# Substitutions in a minibinder for a Burkholderiaceae transcriptional regulator

The starting design is a 91-residue minibinder that lays a beta sheet against a largely helical surface of its target, a transcriptional regulator from Burkholderiaceae.

Target sequence: MTPEELKKAVEAAGGQTAVAKKIGCTSQAVSKWCNTGEVPIKRLVDFEKATGVPRQDLYPDLFKTKPRRKAASPEPVAA

Starting design: QLLKARYEEYNRKGAEGVYKILVLETEDSLKDPELYLKMAMEVLKELEKASEFKIRNEGDDFFEISYTSSGGKREAFIIIVDNKLIIFIRQ

Here is the predicted structure of the unmutated complex.
């Protein structure tokens, strides 16, 4: 998961401070995860519960799930 | 039923250090998380010579355990998705 995707997910869940409170960690720790795109293994399940981000999205090469959503195809420009 | 097991190294520094990863794949998703834990402990006994298992935390689809191996005390996180168990063994 990219840092930008992680930041969006955290904001949707109420922001870094709200997510940190749900997990029981510091807001600085959540900020570090957002900047790296990596959530610690110790926090993976708690992060999923706090944000709704499935664990397989955080480490897709380990969990190997098929995405249900696909990027929209670009549409041709019409006149 | 266990279909395969493999080791991978997970060394992303931002994730609190280095983990050795044991990936177990079953034929079908098991309904009972205790069956996954039993399978994980059996594989750890065989591959890590693990003993003295203790459950430190658990939920519907994860376990945090400790055990004694030939290299000393280990901590592991077992995370379950569908028919896979991912065992993160802290180095």
């Amino acid at each position: 998961m990219t840092p930008e995707e992680l930041k969006k997910a955290v904001e949707a869940a109420g922001g870094q401070t709200a997510v940190a409170k749900k997990i029981g960690c510091t807001s600085q720790a959540v900020s570090k995860w957002c900047n790296t795109g990596e959530v610690p293994i110790k926090r993976l399940v708690d992060f999923e519960k706090a944000t709704g981000v499935p664990r397989q999205d955080l480490y897709p090469d380990l969990f190997k799930t098929k995405p249900r959503r696909k990027a929209a195809s670009p549409e041709p420009v019409a006149a | 039923q266990l279909l395969k097991a493999r080791y991978e190294e997970y060394n992303r520094k931002g994730a609190e250090g280095v983990y050795k990863i044991l990936v177990l794949e079953t034929e079908d998703s098991l309904k009972d998380p205790e069956l996954y834990l039993k399978m994980a402990m059996e594989v750890l006994k065989e591959l890590e010579k693990a003993s003295e298992f203790k459950i430190r935390n658990e939920g519907d689809d994860f376990f945090e355990i400790s055990y004694t191996s030939s290299g000393g005390k280990r901590e592991a996180f077992i995370i379950i998705v569908d028919n896979k168990l991912i065992i993160f063994i802290r180095q």

The binder's Tyr19, Ile21, Phe62, Phe77, Ile79, Val81, Ile86 and Phe88 cover a hydrophobic patch formed by the target's Ile41, Val45, Leu62 and Phe63. Binder Arg12 and Asp61 form salt bridges with target Glu38 and Arg55, respectively.

All structures and binding effects described here are computational predictions; none was measured in a laboratory. Each mutant is made from the best design so far and compared with it.

## Ile79Phe

What does a larger side chain do in strand 5?

Prediction: Binding is improved. Ile79 touches only target Phe63, whereas phenylalanine also reaches Leu44, Val45 and Arg55. The ring probably fills space that isoleucine leaves open, burying more nonpolar surface. This mutant becomes the best design so far.

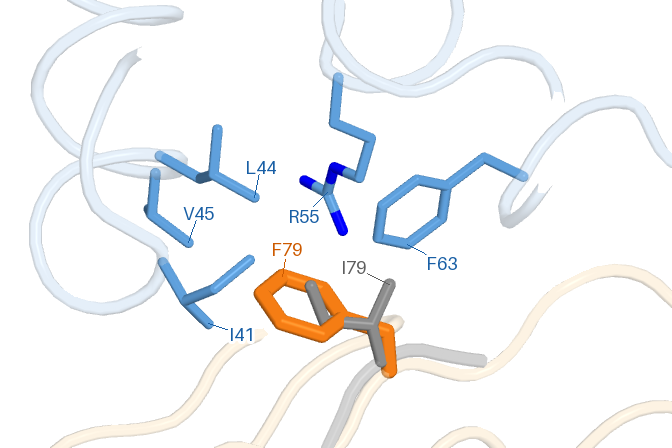
Ile79Phe near target Leu44, Val45, Arg55 and Phe63, with the old binder laid onto the new pose (old side chain gray, new orange, target blue). Each close-up shows one of several predicted models, with close polar atoms joined by dashes; the description keeps to bonds found in a majority of the models.

## Glu16Asp

Does shortening this acidic residue in strand 2 matter?

Prediction: Binding is essentially unchanged. Aspartate keeps the contact with target Pro40 but no longer reaches Lys42. The pose shifts, and binder Ile21 leaves target Leu62, suggesting that neither lost contact is essential. Glu16 stays.

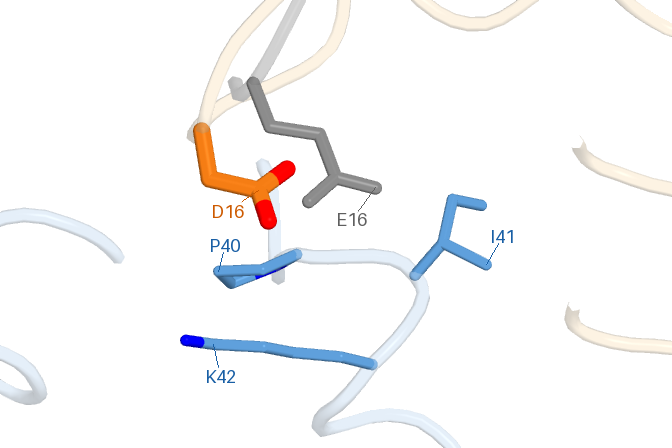
Glu16Asp beside target Pro40, Ile41 and Lys42.

## Ala5Tyr

What comes of an aromatic ring in this early loop?

Prediction: Binding remains about the same. Neither residue touches the target consistently. The pose moves and binder Ala15 gains a backbone hydrogen bond to target Glu38, without a net benefit. Tyrosine is not kept.

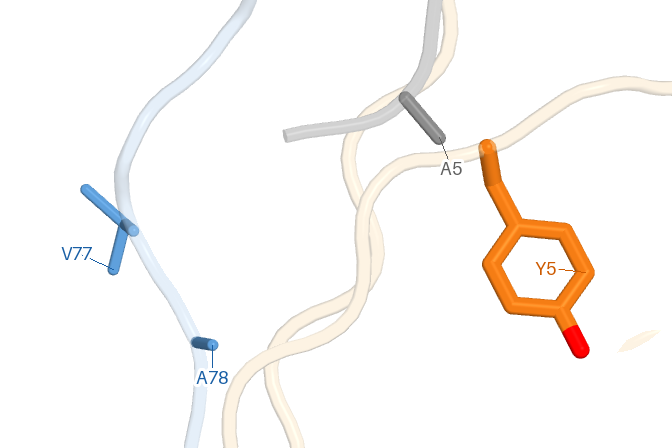
Ala5Tyr, shown with target Val77 and Ala78.

## Ala15Pro and Asp82Gly

What if one loop is stiffened and another loosened?

Prediction: There is no appreciable change in binding. Ala15 only grazes the target, while proline rests against its Glu38 and Pro40; binder Ile21 loses target Leu62. Position 82 has no lasting contact either way. Neither substitution is retained.

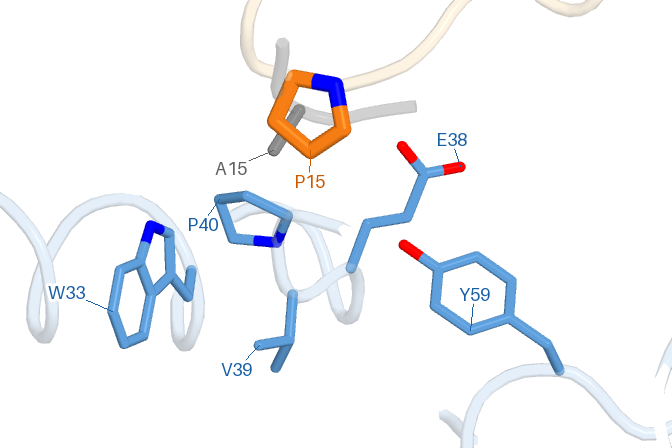
Ala15Pro near target Trp33, Glu38 and Pro40.

## Tyr10Asn, Tyr19Gln, Phe62Leu and Phe77Leu

How does the sheet respond to replacing four aromatic residues?

Prediction: Binding is reduced, and the mutant cannot be placed reliably on the target. The original rings cover target Leu62, Ile41, Val45 and Lys42. Smaller or more polar replacements probably cover this surface less well, though no single one can be blamed. All are discarded.

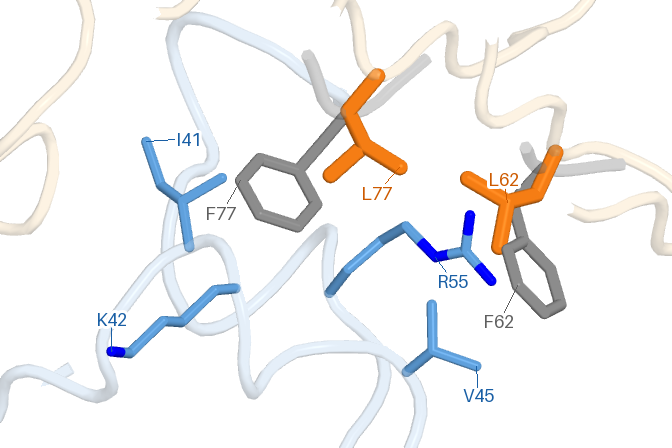
Phe77Leu and Phe62Leu with target Ile41, Lys42, Val45 and Arg55.

## Glu25Asp

Does a shorter acid farther along strand 2 have an effect?

Prediction: Binding is unchanged. The charge is preserved, and neither side chain makes steady contact with the target. Glu25 remains.

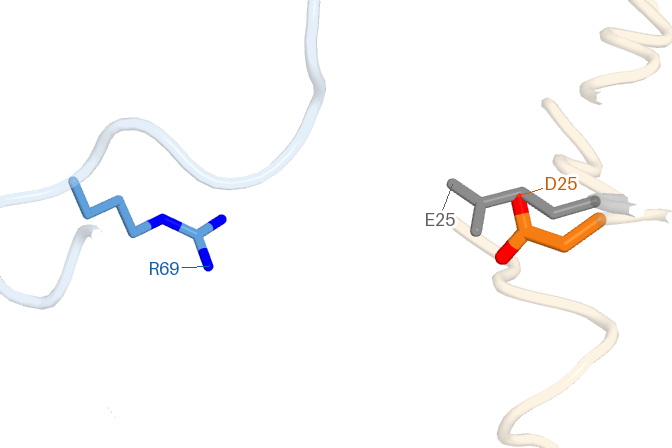
Glu25Asp, shown with target Arg69.

## Tyr19His and Phe88Val

What happens with smaller residues in strands 2 and 6?

Prediction: Binding is greatly reduced, with no dependable pose. Both original rings lie against target Ile41, and Phe88 also meets Leu62 and Phe63. A more polar histidine and a short valine plausibly leave the middle of the patch poorly covered. The pair is dropped.

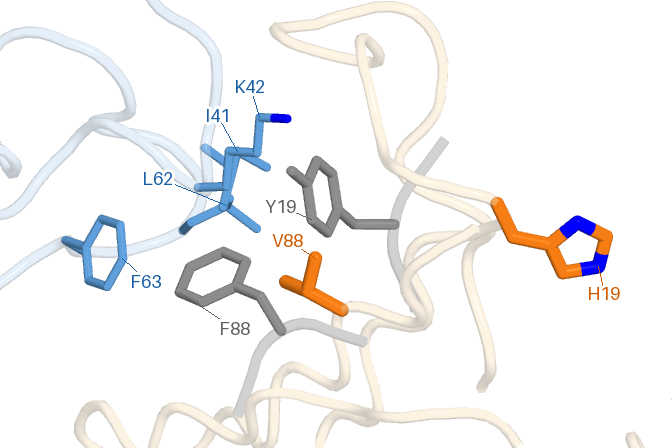
Phe88Val and Tyr19His with target Ile41, Lys42, Leu62 and Phe63.

## Gly14Phe, Glu16Asp, Ile65Met and Ile89Val

How does a new ring in strand 1 fare alongside three conservative substitutions?

Prediction: Binding is improved. Gly14 merely brushes target Glu38, but phenylalanine lies against Ile41, Tyr59 and Leu62. Asp16 again keeps Pro40 and gives up Lys42, while positions 65 and 89 make no steady target contact. The pose shifts, separating binder Arg12, Ile21 and Ile86 from target Tyr59, Leu62 and Phe63, respectively.

Phe14 is the likeliest contributor, since Glu16Asp alone is neutral, but this mutant does not isolate it. All four are carried forward.

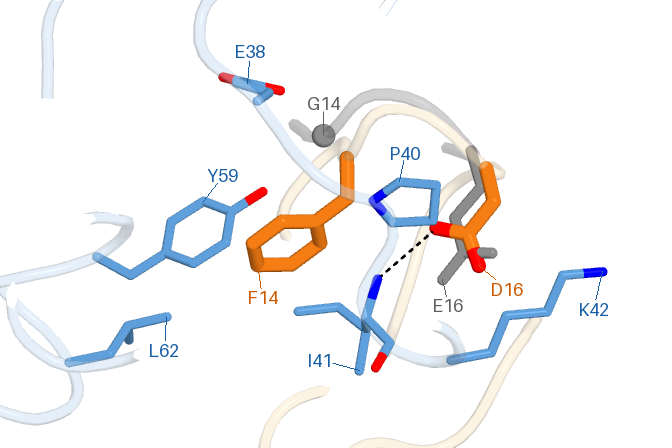
Glu16Asp and Gly14Phe near target Pro40, Ile41, Tyr59 and Leu62.

## Val81Leu

What does one more carbon do here in strand 5?

Prediction: Binding stays much as it was. Both residues contact target Phe63, and the longer leucine finds no additional partner. Val81 is kept.

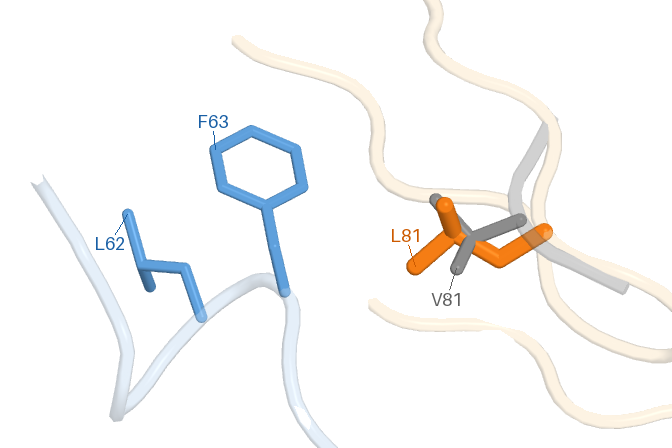
Val81Leu beside target Leu62 and Phe63, with the old binder laid onto the new pose.

## Asp16Ser

What if position 16 becomes small and uncharged?

Prediction: The result is improved binding. Serine still touches target Pro40, and neighboring binder Ala15 gains a backbone hydrogen bond to target Glu38. Removing a negative charge near that glutamate may ease the approach. The same bond brings no gain with Ala5Tyr, so it may not be the whole explanation. Ser16 joins the best design so far.

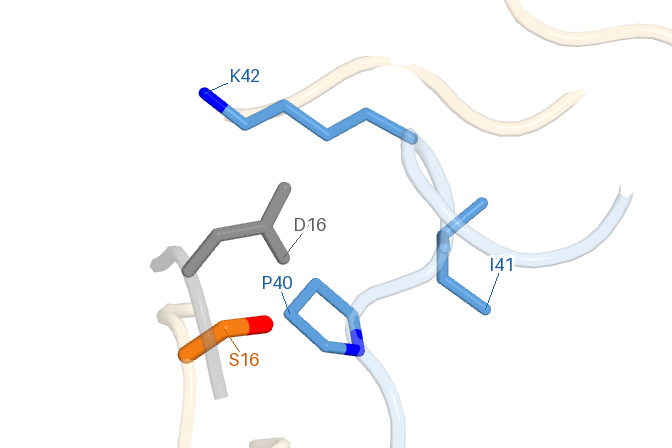
Asp16Ser beside target Pro40, Ile41 and Lys42.

## Gln1Ser and Ile86Leu

What follows from changing the first residue and reshaping one in strand 6?

Prediction: Binding is improved. In the current pose Ile86 only skims target Leu62, whereas leucine settles against both Leu62 and Phe63. Its branch point, farther from the backbone, may fit better. Position 1 has no steady contact, so Leu86 is the probable cause, although it is not tested alone. Both are kept.

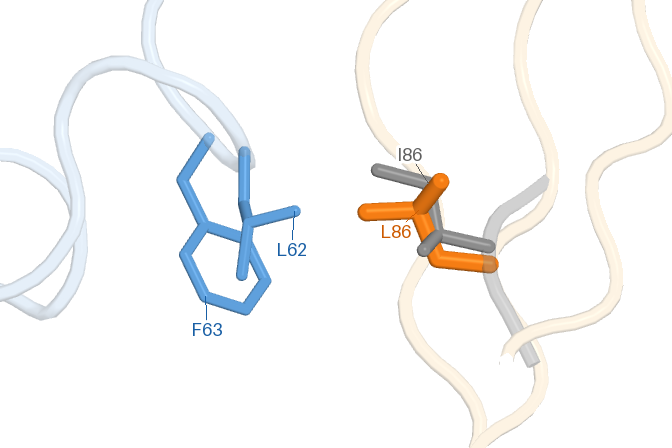
Ile86Leu beside target Leu62 and Phe63.

## Ala15Pro and Lys84Arg

How does proline at 15 fare when paired with arginine in strand 6?

Prediction: Binding is reduced. Proline still touches target Glu38 but loses Ala15's hydrogen bond to it and the contact with Thr36. Proline has no backbone NH to donate, which may matter now that this bond has formed.

Lys84 grazes target Leu62, while arginine hydrogen-bonds to the backbone of target Lys64. Meanwhile, binder Phe79 and Leu86 lose target Leu44 and Leu62, respectively. Neither substitution is adopted.

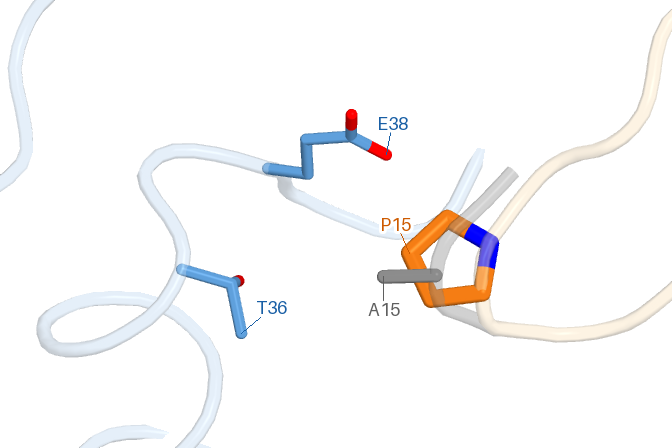
Ala15Pro beside target Thr36 and Glu38.

## Ala15Pro and Asn83Asp

And when that proline is paired with an acid in another loop?

Prediction: Binding is sharply reduced, and no reliable pose emerges. Ala15's hold on target Thr36 and Glu38 is again at stake, while Asn83 only brushes target Arg68. The earlier contacts do not explain so large a drop, and the pair is set aside.

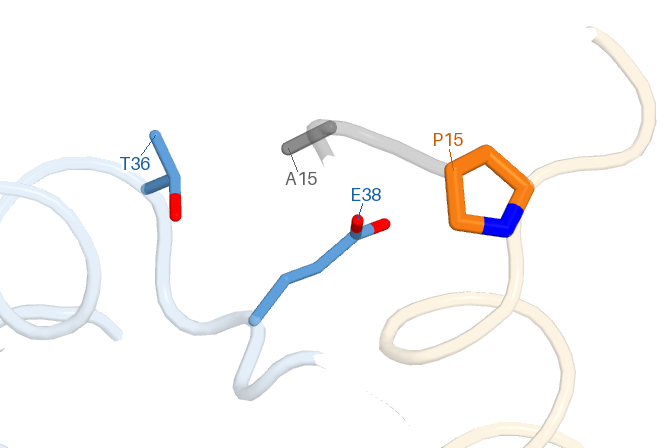
Ala15Pro near target Thr36 and Glu38, with the mutant laid onto the earlier pose.

## Tyr10Lys

What does a positive charge in place of this strand 1 ring do?

Prediction: Binding is strongly reduced. Tyr10 makes only a glancing contact with target Leu62, and lysine makes no steady one. That small difference does not account for the outcome; tyrosine may support the binder's own structure. It stays.

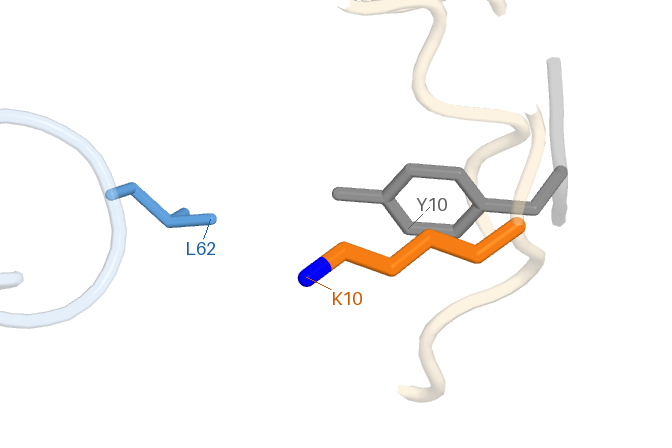
Tyr10Lys, shown with target Leu62.

## Phe14Arg, Ser16Met, Asp61Trp and Asp82Glu

What happens when four residues around the interface change together?

Prediction: Binding is greatly reduced, and the pose becomes uncertain. Arginine puts a charge where Phe14 covers target Ile41, Tyr59 and Leu62, and methionine adds bulk beside target Pro40. Tryptophan cannot form Asp61's salt bridge to target Arg55. Glutamate lengthens Asp82, which now touches target Thr65 and pairs with Arg68. Any of these could contribute, and none is kept.

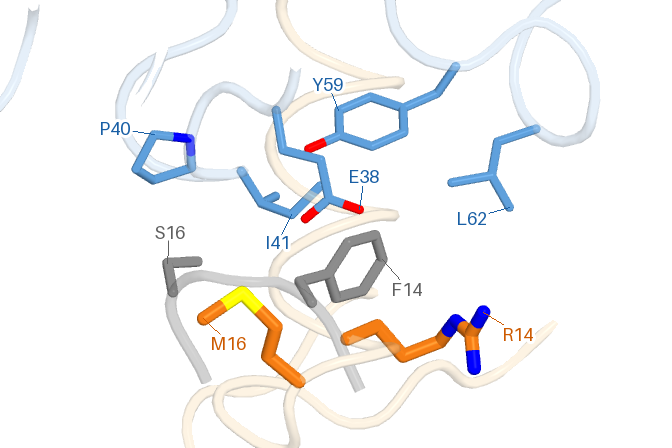
Phe14Arg and Ser16Met near target Pro40, Ile41, Tyr59 and Leu62, with the mutant laid onto the earlier pose.

## Phe14Lys, Ala15His, Phe79Val and Lys84Trp

What if two rings are removed and two added elsewhere?

Prediction: There is a large reduction in binding, with no trustworthy pose. Lysine replaces Phe14 on the hydrophobic patch, and valine probably cannot span target Leu44, Arg55 and Phe63 as Phe79 does. Histidine may crowd target Thr36 and Glu38, while tryptophan replaces a lysine that hardly meets the target. The effects cannot be separated, and all four are dropped.

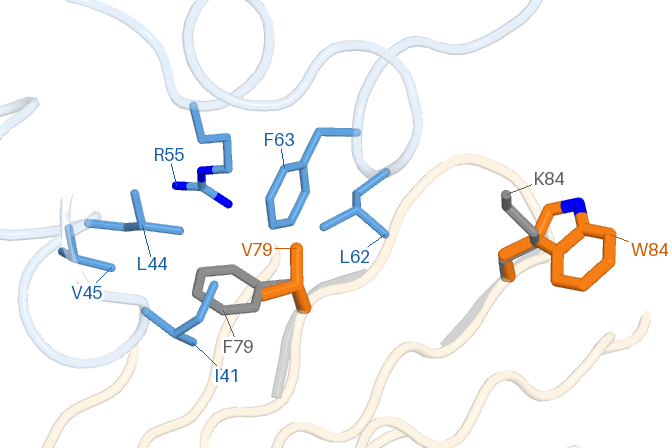
Phe79Val and Lys84Trp near target Leu44, Arg55, Leu62 and Phe63, with the mutant laid onto the earlier pose.

## Ala15Pro, Phe77Tyr, Asp82Gly and Asn83Asp

How do three loop substitutions combine with a hydroxyl in strand 5?

Prediction: Binding is heavily reduced. Tyr77 preserves phenylalanine's contacts with target Ile41 and Lys42, but Pro15 loses target Thr36 and the hydrogen bond to Glu38. Gly82 forfeits the salt bridge to target Arg68 and only skims Thr65. Asp83 has no steady contact, and binder Phe79 loses target Leu44.

Ala15Pro with Asp82Gly is neutral earlier, before these polar bonds form, suggesting that a substitution's cost depends on the surrounding design. The mutant is not kept.

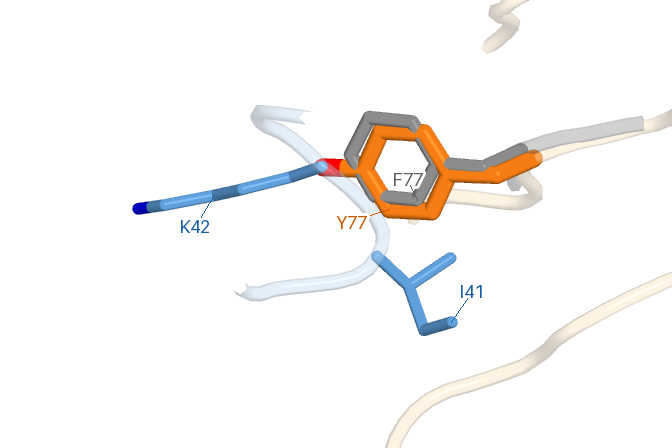
Phe77Tyr beside target Ile41 and Lys42.

## Phe14Leu

How does an aliphatic side chain compare with the ring at 14?

Prediction: Binding is reduced. Leucine keeps target Ile41 and Tyr59 but misses Leu62. This single substitution suggests that the ring's reach matters as well as its hydrophobicity. Phe14 stays.

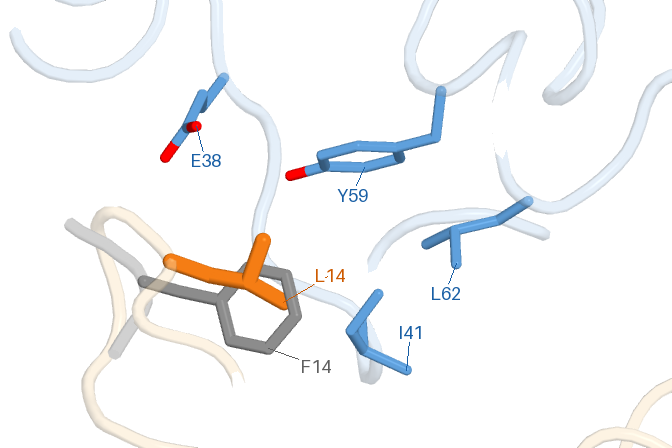
Phe14Leu near target Ile41, Tyr59 and Leu62.

## What this target wants from a binder

The best design overall carries Gln1Ser, Gly14Phe, Glu16Ser, Ile65Met, Ile79Phe, Ile86Leu and Ile89Val. Its predicted binding is greatly improved over the start, and its interface is modelled with confidence.

Final design: SLLKARYEEYNRKFASGVYKILVLETEDSLKDPELYLKMAMEVLKELEKASEFKIRNEGDDFFEMSYTSSGGKREAFIFIVDNKLLIFVRQ

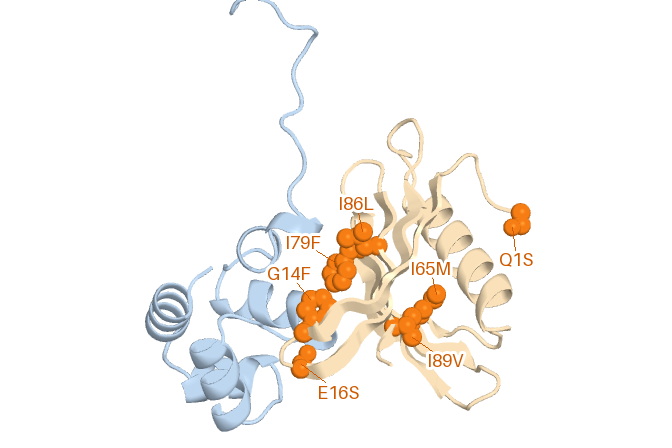
The final complex, with the target pale blue, the binder pale orange and side chains that differ from the start as orange spheres.

The predictions favor broad hydrophobic coverage of target Ile41, Leu44, Val45, Tyr59, Leu62 and Phe63. Single substitutions support phenylalanine at binder positions 14 and 79. Leucine at 86 and the rings at 19, 62, 77 and 88 also appear useful, though they are tested only in combinations. Position 81 accepts valine or leucine.

At the rim, the predictions favor a small, neutral serine at 16 and alanine at 15, whose backbone bonds to target Glu38. In the final model, binder Arg12, Asp61 and Asp82 form salt bridges with target Asp61, Arg55 and Arg68, respectively. Tyr10 is worth preserving despite its slight contact.

The predictions argue against shrinking the central aromatic residues, putting charges on the hydrophobic patch, or introducing proline at 15 once its backbone hydrogen bond has formed.